Researcher: How does a nanobody grip a site where a hydrophobic patch on beta strands is bordered by loops rich in acidic residues? The target is a cupin from Alphaproteobacteria.

Target sequence: MDFENITGVAKMAKTIDIEGEVSQMKFLEGRNRFSDTTGVFARLGEYRGDSMISAGGFSGTSQWERHPNGDEIVQIIKGSTKVILLTEDGPEEHNLNAGMFIIVPQNTWHQFNAPDGVTLMTTTPQPTEHIEEEFPPEEK

Starting nanobody: QVQLVESGGALVQPGGSLRLSCAASGFKGKLLAVRWYRQAPGKEREWVAGMHVILDETSYEDSVKGRFTISRDDARNTVYLQMNSLKPEDTAVYYCNVVQRREYWGQGTQVTVSS

Structure prediction before any mutation:
């Protein structure tokens, strides 16, 4: 039935044109925690069988999110963003621009704020938890 | 060790102004948010105003927009609520709320608006 399984197809290297893929997506202006992100992020590939590589662009402020199954790589392709990490010692601010990246630790609530716009690429362990609330719930 | 102490509540006439203060102490590291809530007699506590400390963004409940202003003084580690054009329906106990990793509450300060 599935001929791919019969052939035992090996993984093939694939070159990804990040800007080319992102150019086909919607740039989300004025993002807030209620915004619909459908069509904003291109799915570029899988990494290690458990993570999705995605890229997209927006201006404004994202929902709070976290990734319970591992660390996330966030790379800035174009523009700039603040990344707010909610640590045990309170919020940490990280300002990133093109050519920079950050590793967001496993299970850490984080939020993007990009008033002047950003295009970023992430390597994200699945799944993602996000909330619409203005601030994450208190940890117990 | 963490303490929030509100002050500035008073009896004022309609149309008057009042500034509430909330002195914050014992926090290690930055705050995430500061907020004001109020509770009128026989009613549930309601959110009034908030500030995202990191992004310096403010928000207000509809009935106080344009009349109330939330602000912060970093040097004094103090949060303020400037209340202008006060109305009798603003009568309540006002509570300071601070978010870091968890929420903290003050004991409240009474504001009474009447002739």
């Amino acid at each position: 039935m599935d001929f791919e399984n019969i052939t035992g197809v090996a993984k093939m290297a694939k070159t990804i044109d990040i800007e080319g893929e992102v150019s086909q997506m919607k740039f989300l202006e004025g993002r807030n925690r209620f915004s619909d992100t459908t069509g904003v992020f291109a799915r570029l590939g899988e990494y290690r069988g458990d993570s999705m590589i995605s890229a997209g662009g927006f201006s404004g402020t994202s929902q709070w999110e976290r990734h319970p199954n591992g660390d996330e790589i966030v790379q800035i392709i174009k523009g700039s963003t603040k990344v707010i990490l909610l640590t045990e010692d309170g919020p940490e601010e990280h300002n990133l621009n093109a050519g920079m990246f950050i590793i967001v630790p496993q299970n850490t609530w984080h939020q993007f704020n990009a008033p002047d716009g950003v295009t970023l690429m992430t390597t994200t362990p699945q799944p993602t938890e996000h909330i619409e609330e203005e601030f994450p719930p208190e940890e117990k | 060790q963490v303490q929030l102490v509100e002050s500035g509540g008073a009896l004022v006439q309609p149309g008057g102004s009042l500034r509430l203060s909330c002195a914050a102490s014992g926090f290690k590291g930055k705050l995430l948010a500061v907020r004001w809530y109020r509770q009128a007699p026989g009613k549930e506590r309601e959110w009034v105003a908030g500030m995202h400390v990191i992004l310096d963004e403010t928000s207000y409940e509809d009935s106080v927009k344009g009349r109330f202003t939330i602000s912060r003084d970093d040097a004094r580690n103090t949060v303020y609520l400037q209340m202008n054009s006060l109305k009798p329906e603003d009568t309540a106990v006002y509570y300071c709320n601070v978010v870091q990793r968890r929420e903290y509450w003050g004991q409240g300060t009474q504001v009474t608006v009447s002739s």

Modeller: It has to cover nonpolar surface while accommodating the nearby charges. All structures and outcomes here are computational predictions, and none has been measured in an experiment. Numbering runs sequentially along each chain, not by an antibody scheme.

At the start, the binder's Leu32 in CDR1 rests against the target's Trp64, Leu86, Pro91 and Phe135. In CDR2, Ile54 and Leu55 cover the strand carrying target Lys82 and Ile84. Binder Lys30, Arg101 and Arg102 form salt bridges with target Glu93, Glu139 and Glu138, respectively.

Researcher: What does S59N+E103Q do?

Modeller: By the score, it is far superior to the start and becomes the working design. Position 59 in CDR2 has no lasting target contact either way, and position 103 in CDR3 still only grazes target Glu138. Binder Arg101 gains a hydrogen bond to the target's Pro137 backbone, though it also approaches the target's like-charged Arg66. Removing a carboxylate beside an acidic loop plausibly eases repulsion, but neither substitution is tested alone.

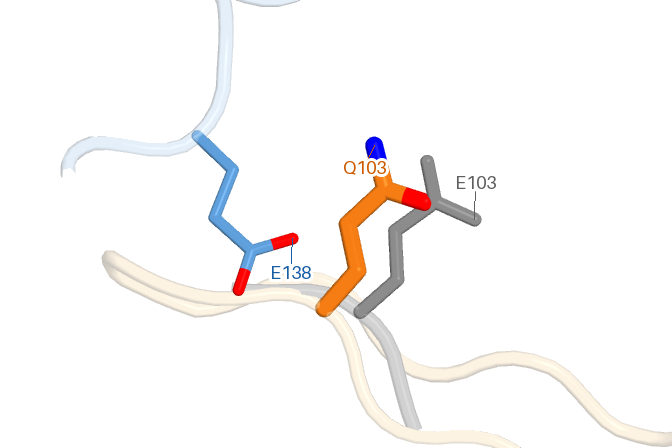
E103Q beside target Glu138, with the old side chain gray, the new one orange and target residues blue. Only one of the repeated predictions is pictured each time, with dashes for its possible hydrogen bonds; the text goes by what most predictions agree on, which may be fewer bonds.

Researcher: And L32D+R101H?

Modeller: That mutant is far inferior, with no reliable placement on the target. Aspartate would put a charge where Leu32 meets nonpolar surface. In CDR3, a shorter, mostly neutral histidine is unlikely to preserve Arg101's salt bridge to target Glu139. Either could be responsible.

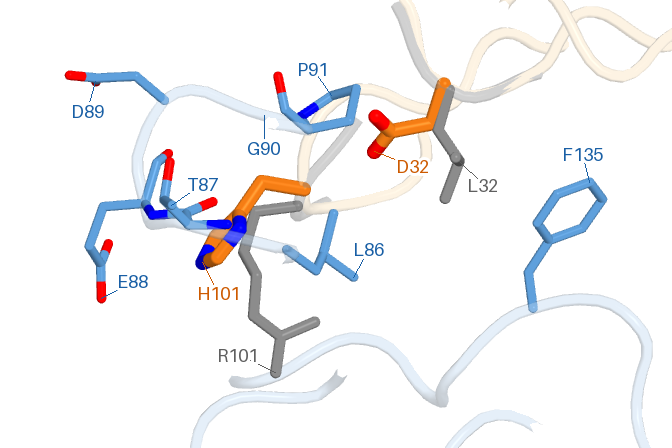
L32D+R101H laid onto the earlier design's pose, with target Leu86 through Pro91 and Phe135.

Researcher: How does L32S+Q100V fare?

Modeller: It is inferior by the score. Ser32 keeps target Pro91 and Phe135 but loses Trp64 and Leu86. Val100 in CDR3 lacks the hydrogen bond that glutamine makes to the target's Asp89 backbone. New hydrogen bonds from binder Lys30 and His52 apparently cannot offset these combined losses.

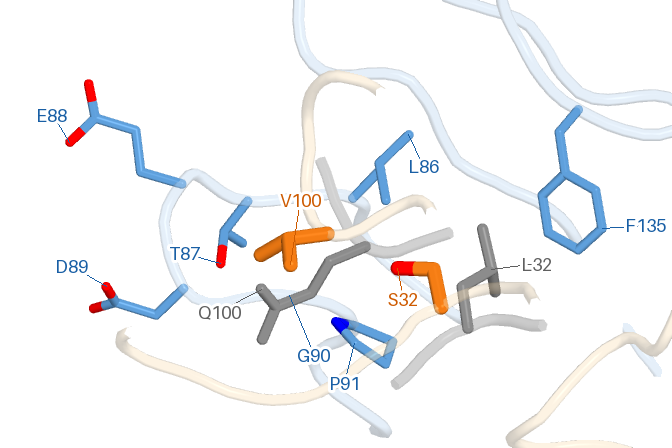
L32S+Q100V with target Leu86 through Pro91 and Phe135.

Researcher: What about L32F+L55F?

Modeller: The score rates it far inferior, and no dependable binding arrangement emerges. In the working design, Leu32 occupies the hydrophobic patch and Leu55 lies against target Ile84 and Asn113. Phenylalanine is also nonpolar, so the rigid ring may simply be too bulky at one or both positions.

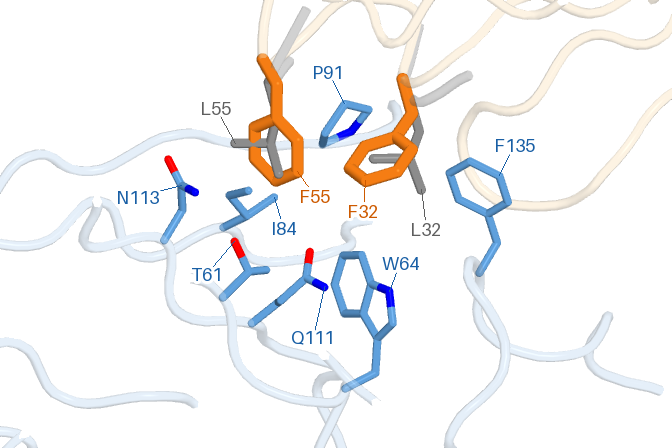
L32F+L55F with target Trp64, Ile84, Pro91, Asn113 and Phe135.

Researcher: What happens with A33L+D56G?

Modeller: This pair is superior by the score and joins the working design. In CDR1, Ala33 meets only target Phe135, whereas leucine also reaches Glu134. Binder Arg35 gains a salt bridge to that glutamate, Arg101 a hydrogen bond to the target's Pro136 backbone, and Gln103 contact with target Phe135. In exchange, binder Leu32 loses target Leu86 and Phe135, and binder His52 also leaves Phe135.

Closer engagement of the acidic loop may explain the gain. Position 56 in CDR2 makes no persistent contact, but glycine removes a negative charge and adds flexibility, so it could contribute too.

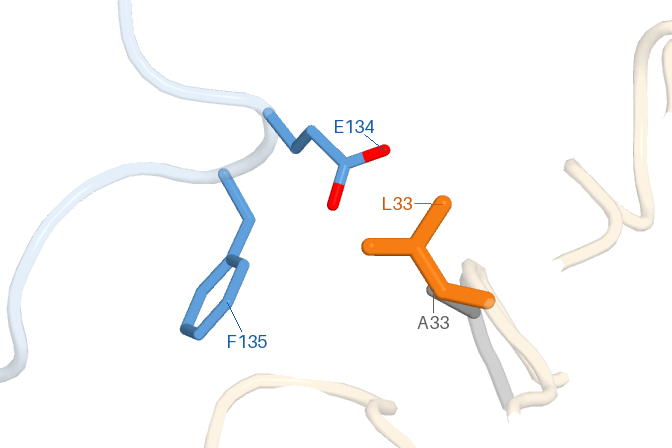
A33L with target Glu134 and Phe135.

Researcher: How does L33P+I54L compare?

Modeller: Far inferior by the score, and its position on the target is uncertain. Proline could distort CDR1 and forfeit Leu33's reach to target Glu134. Leucine at 54 changes the branching of a side chain fitted against target Lys82, Ile84, Pro91 and Glu93. Their effects cannot be separated.

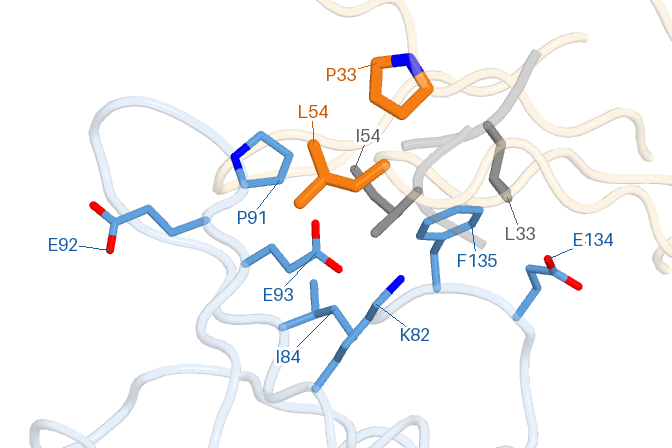
L33P+I54L with target Lys82, Ile84, Pro91, Glu93, Glu134 and Phe135.

Researcher: And L32I alone?

Modeller: It is far inferior to the working design, with no trustworthy pose. Leu32 sits against target Trp64 and Pro91. Isoleucine has the same size and similar hydrophobicity but branches closer to the backbone, which suggests that exact shape matters here.

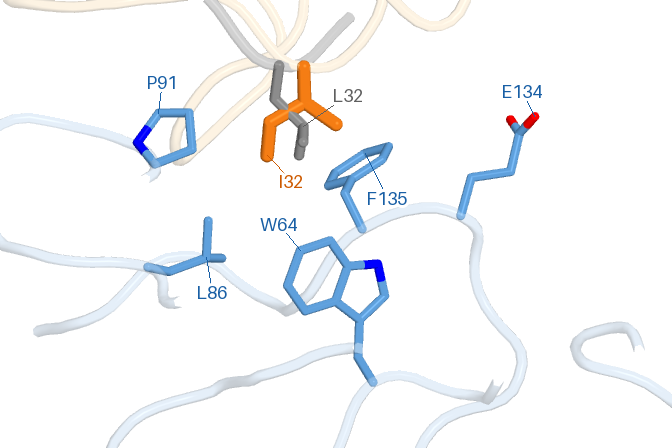
L32I with target Trp64, Leu86, Pro91, Glu134 and Phe135.

Researcher: What does L33M give?

Modeller: The score is essentially unchanged, so leucine stays. Methionine covers the same target residues, Glu134 and Phe135, and binder Arg101 picks up a salt bridge to target Glu139. A flexible nonpolar chain of similar size seems to serve equally well.

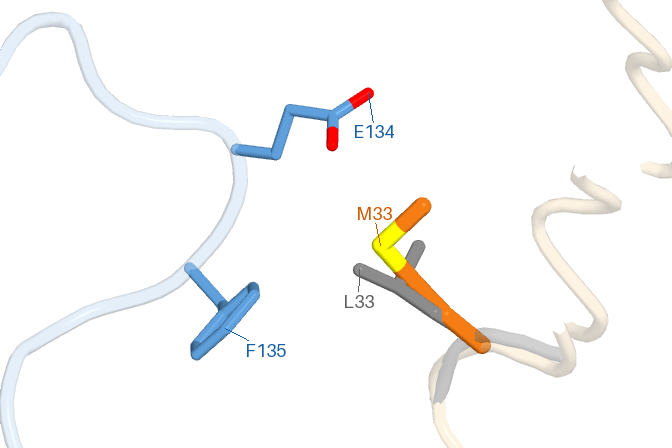
L33M with target Glu134 and Phe135.

Researcher: And I54V?

Modeller: It is about level by the score, and isoleucine is retained. Valine still meets target Lys82, Ile84, Pro91 and Glu93. Both side chains branch at the beta carbon, and isoleucine's extra carbon appears dispensable.

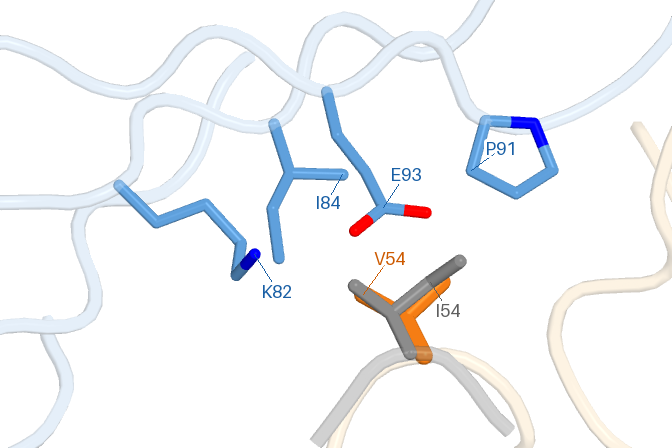
I54V with target Lys82, Ile84, Pro91 and Glu93.

Researcher: How about G29S+Q100L?

Modeller: By the score, that mutant is inferior. In CDR1, Gly29 only brushes target Asp89, while serine hydrogen-bonds to its backbone and contacts Gly90. However, Leu100 gives up glutamine's hydrogen bond to Asp89 and merely skims that loop, and binder Lys30 loses target Pro91. Both mutants that make position 100 nonpolar do worse, which points to a useful amide, although each carries another substitution.

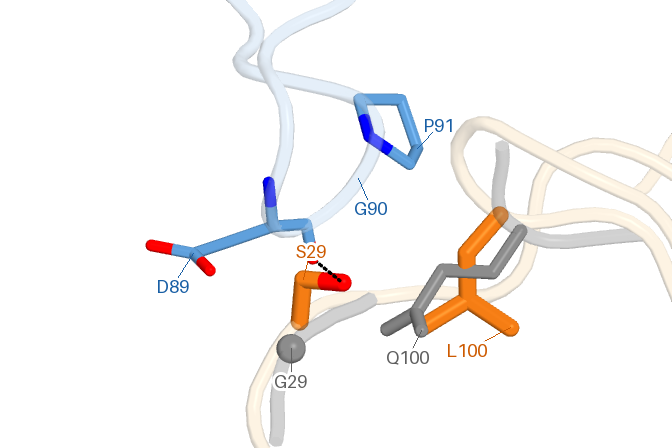
G29S+Q100L with target Asp89, Gly90 and Pro91.

Researcher: What comes of L33Y?

Modeller: Tyrosine is inferior to leucine by the score. It keeps contact with target Glu134 and Phe135 and adds hydrogen bonds to target Trp64 and the Glu134 backbone. Nearby binder residues gain contacts too, but Arg101 loses its bond to the target's Pro136 backbone. The contacts do not readily explain the decline; accommodating a large ring and stripping water from its hydroxyl may cost more than the new bonds return.

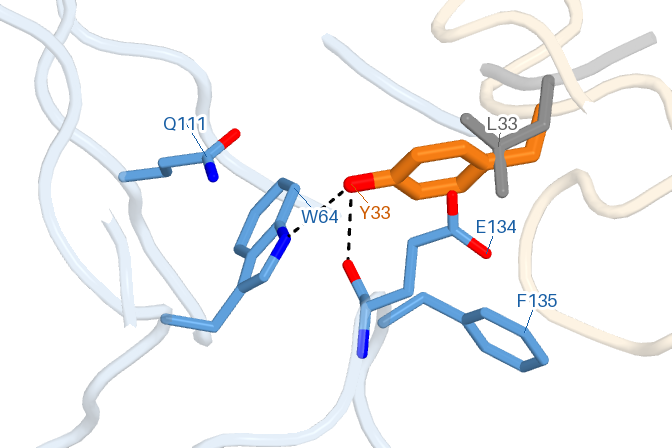
L33Y with target Trp64, Gln111, Glu134 and Phe135.

Researcher: And H52N?

Modeller: The score finds it superior, so it enters the working design. His52 in CDR2 now has only glancing contact with target Ile84 and Gln111. Asparagine has no stable contact at all, and binder Ile54 loses target Lys82. These changes do not account for the gain, though a smaller residue might relieve crowding.

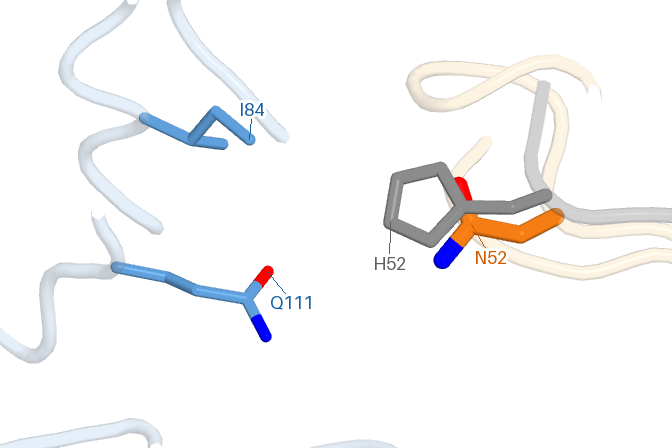
H52N with target Ile84 and Gln111.

Researcher: What does R102N do?

Modeller: It makes little difference to the score, and arginine remains. Either side chain lies against target Glu138. The starting salt bridge from this CDR3 position is already absent in the working design, which may be why the charge is expendable.

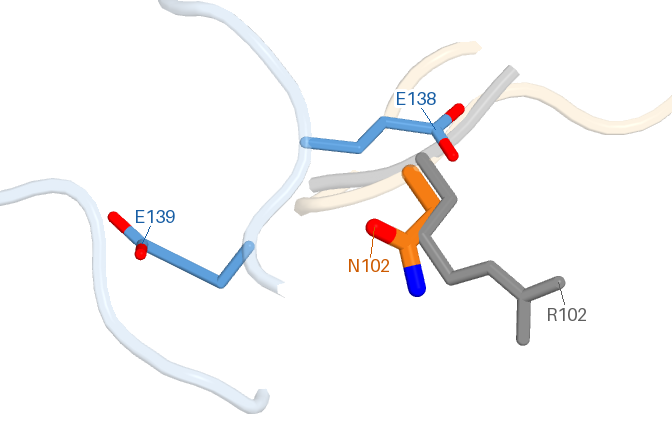
R102N with target Glu138 and Glu139.

Researcher: How does I54N+R102E fare?

Modeller: It is far inferior by the score and cannot be placed with confidence. Asparagine would bring a polar amide to where Ile54 covers target Ile84, Pro91 and Glu93. Glutamate at 102 would face the like charge of target Glu138. Both are plausible liabilities.

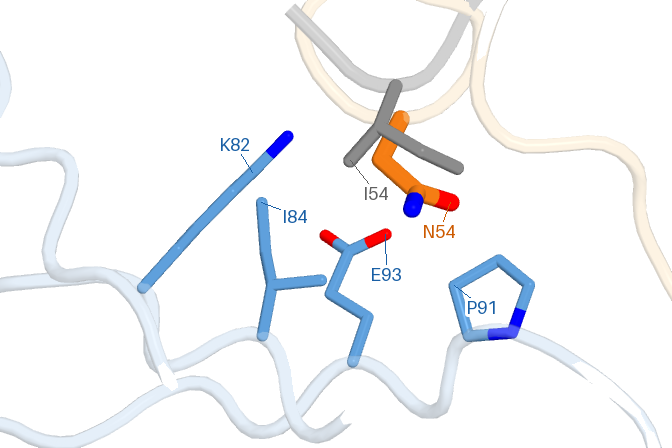
I54N with target Lys82, Ile84, Pro91 and Glu93.

Researcher: And I54S+V99I?

Modeller: Also far inferior, with no convincing bound arrangement. Small, polar serine would probably leave target Ile84 and Pro91 poorly covered. Val99 in CDR3 rests on target Phe135, however, and isoleucine might crowd that ring, so the decline cannot be pinned on serine alone.

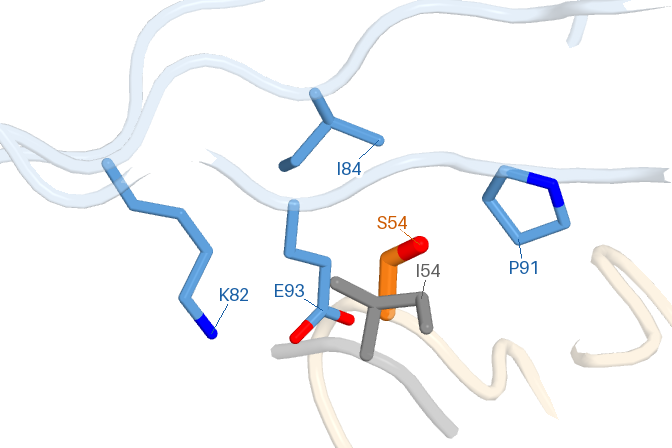
I54S with target Lys82, Ile84, Pro91 and Glu93.

Researcher: What about L55V?

Modeller: The mutant and the working design are comparable by the score, so Leu55 stays. Valine preserves the contact with target Asn113, and the backbone of binder Ile54 gains a hydrogen bond to target Lys82. A shorter aliphatic side chain appears sufficient.

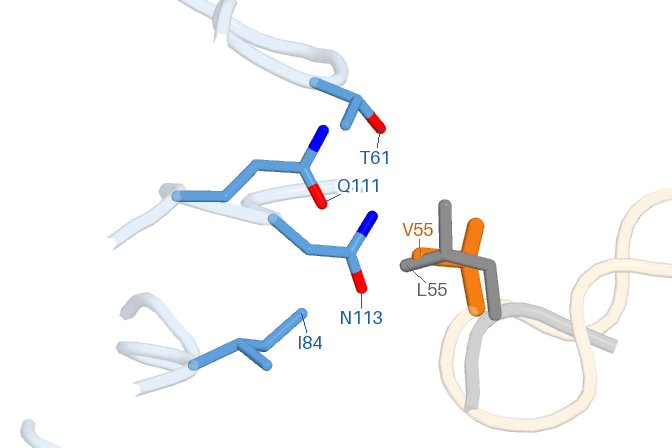
L55V with target Thr61, Ile84, Gln111 and Asn113.

Researcher: Which design is best overall?

Modeller: The one carrying A33L+H52N+D56G+S59N+E103Q. It is far superior to the start by the score, and its interface is predicted with confidence.

Final sequence: QVQLVESGGALVQPGGSLRLSCAASGFKGKLLLVRWYRQAPGKEREWVAGMNVILGETNYEDSVKGRFTISRDDARNTVYLQMNSLKPEDTAVYYCNVVQRRQYWGQGTQVTVSS

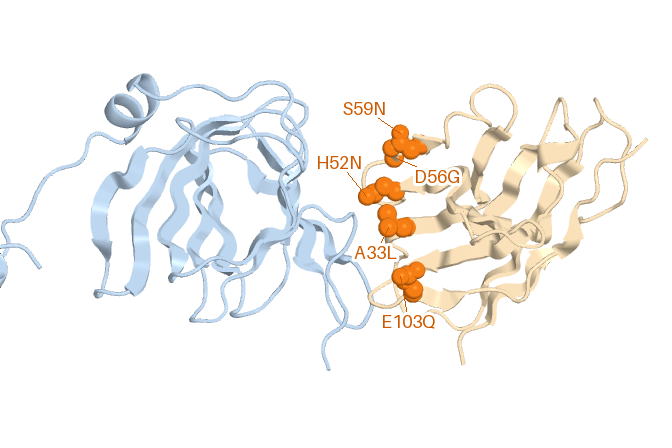
The whole final complex, with the target pale blue, the binder pale orange and side chains that differ from the start as orange spheres.

Researcher: So what does this target want from a binder?

Modeller: The predictions favor well-fitted aliphatic side chains at the centre. The clearest case is binder Leu32, against target Trp64 and Pro91. Position 33 takes leucine or methionine against target Glu134 and Phe135, and position 54 takes isoleucine or valine over target Ile84 and Pro91. Leucine or valine serves at 55, and asparagine is preferred to histidine at 52.

Around that centre, the favored design offers polar and basic partners. Binder Lys30, Arg35 and Arg101 pair with target Glu93, Glu134 and Glu139, while binder Gln100 and Arg101 hydrogen-bond to the target's loop backbones. Position 103 carries a neutral glutamine, and 102 need not be positive.

The predictions argue directly against isoleucine at 32 and tyrosine at 33. Less certainly, because the evidence comes from paired substitutions, they discourage polar or aromatic residues at 32, proline at 33, polar residues at 54, nonpolar residues at 100, and acidic side chains facing the target's glutamate-rich loop.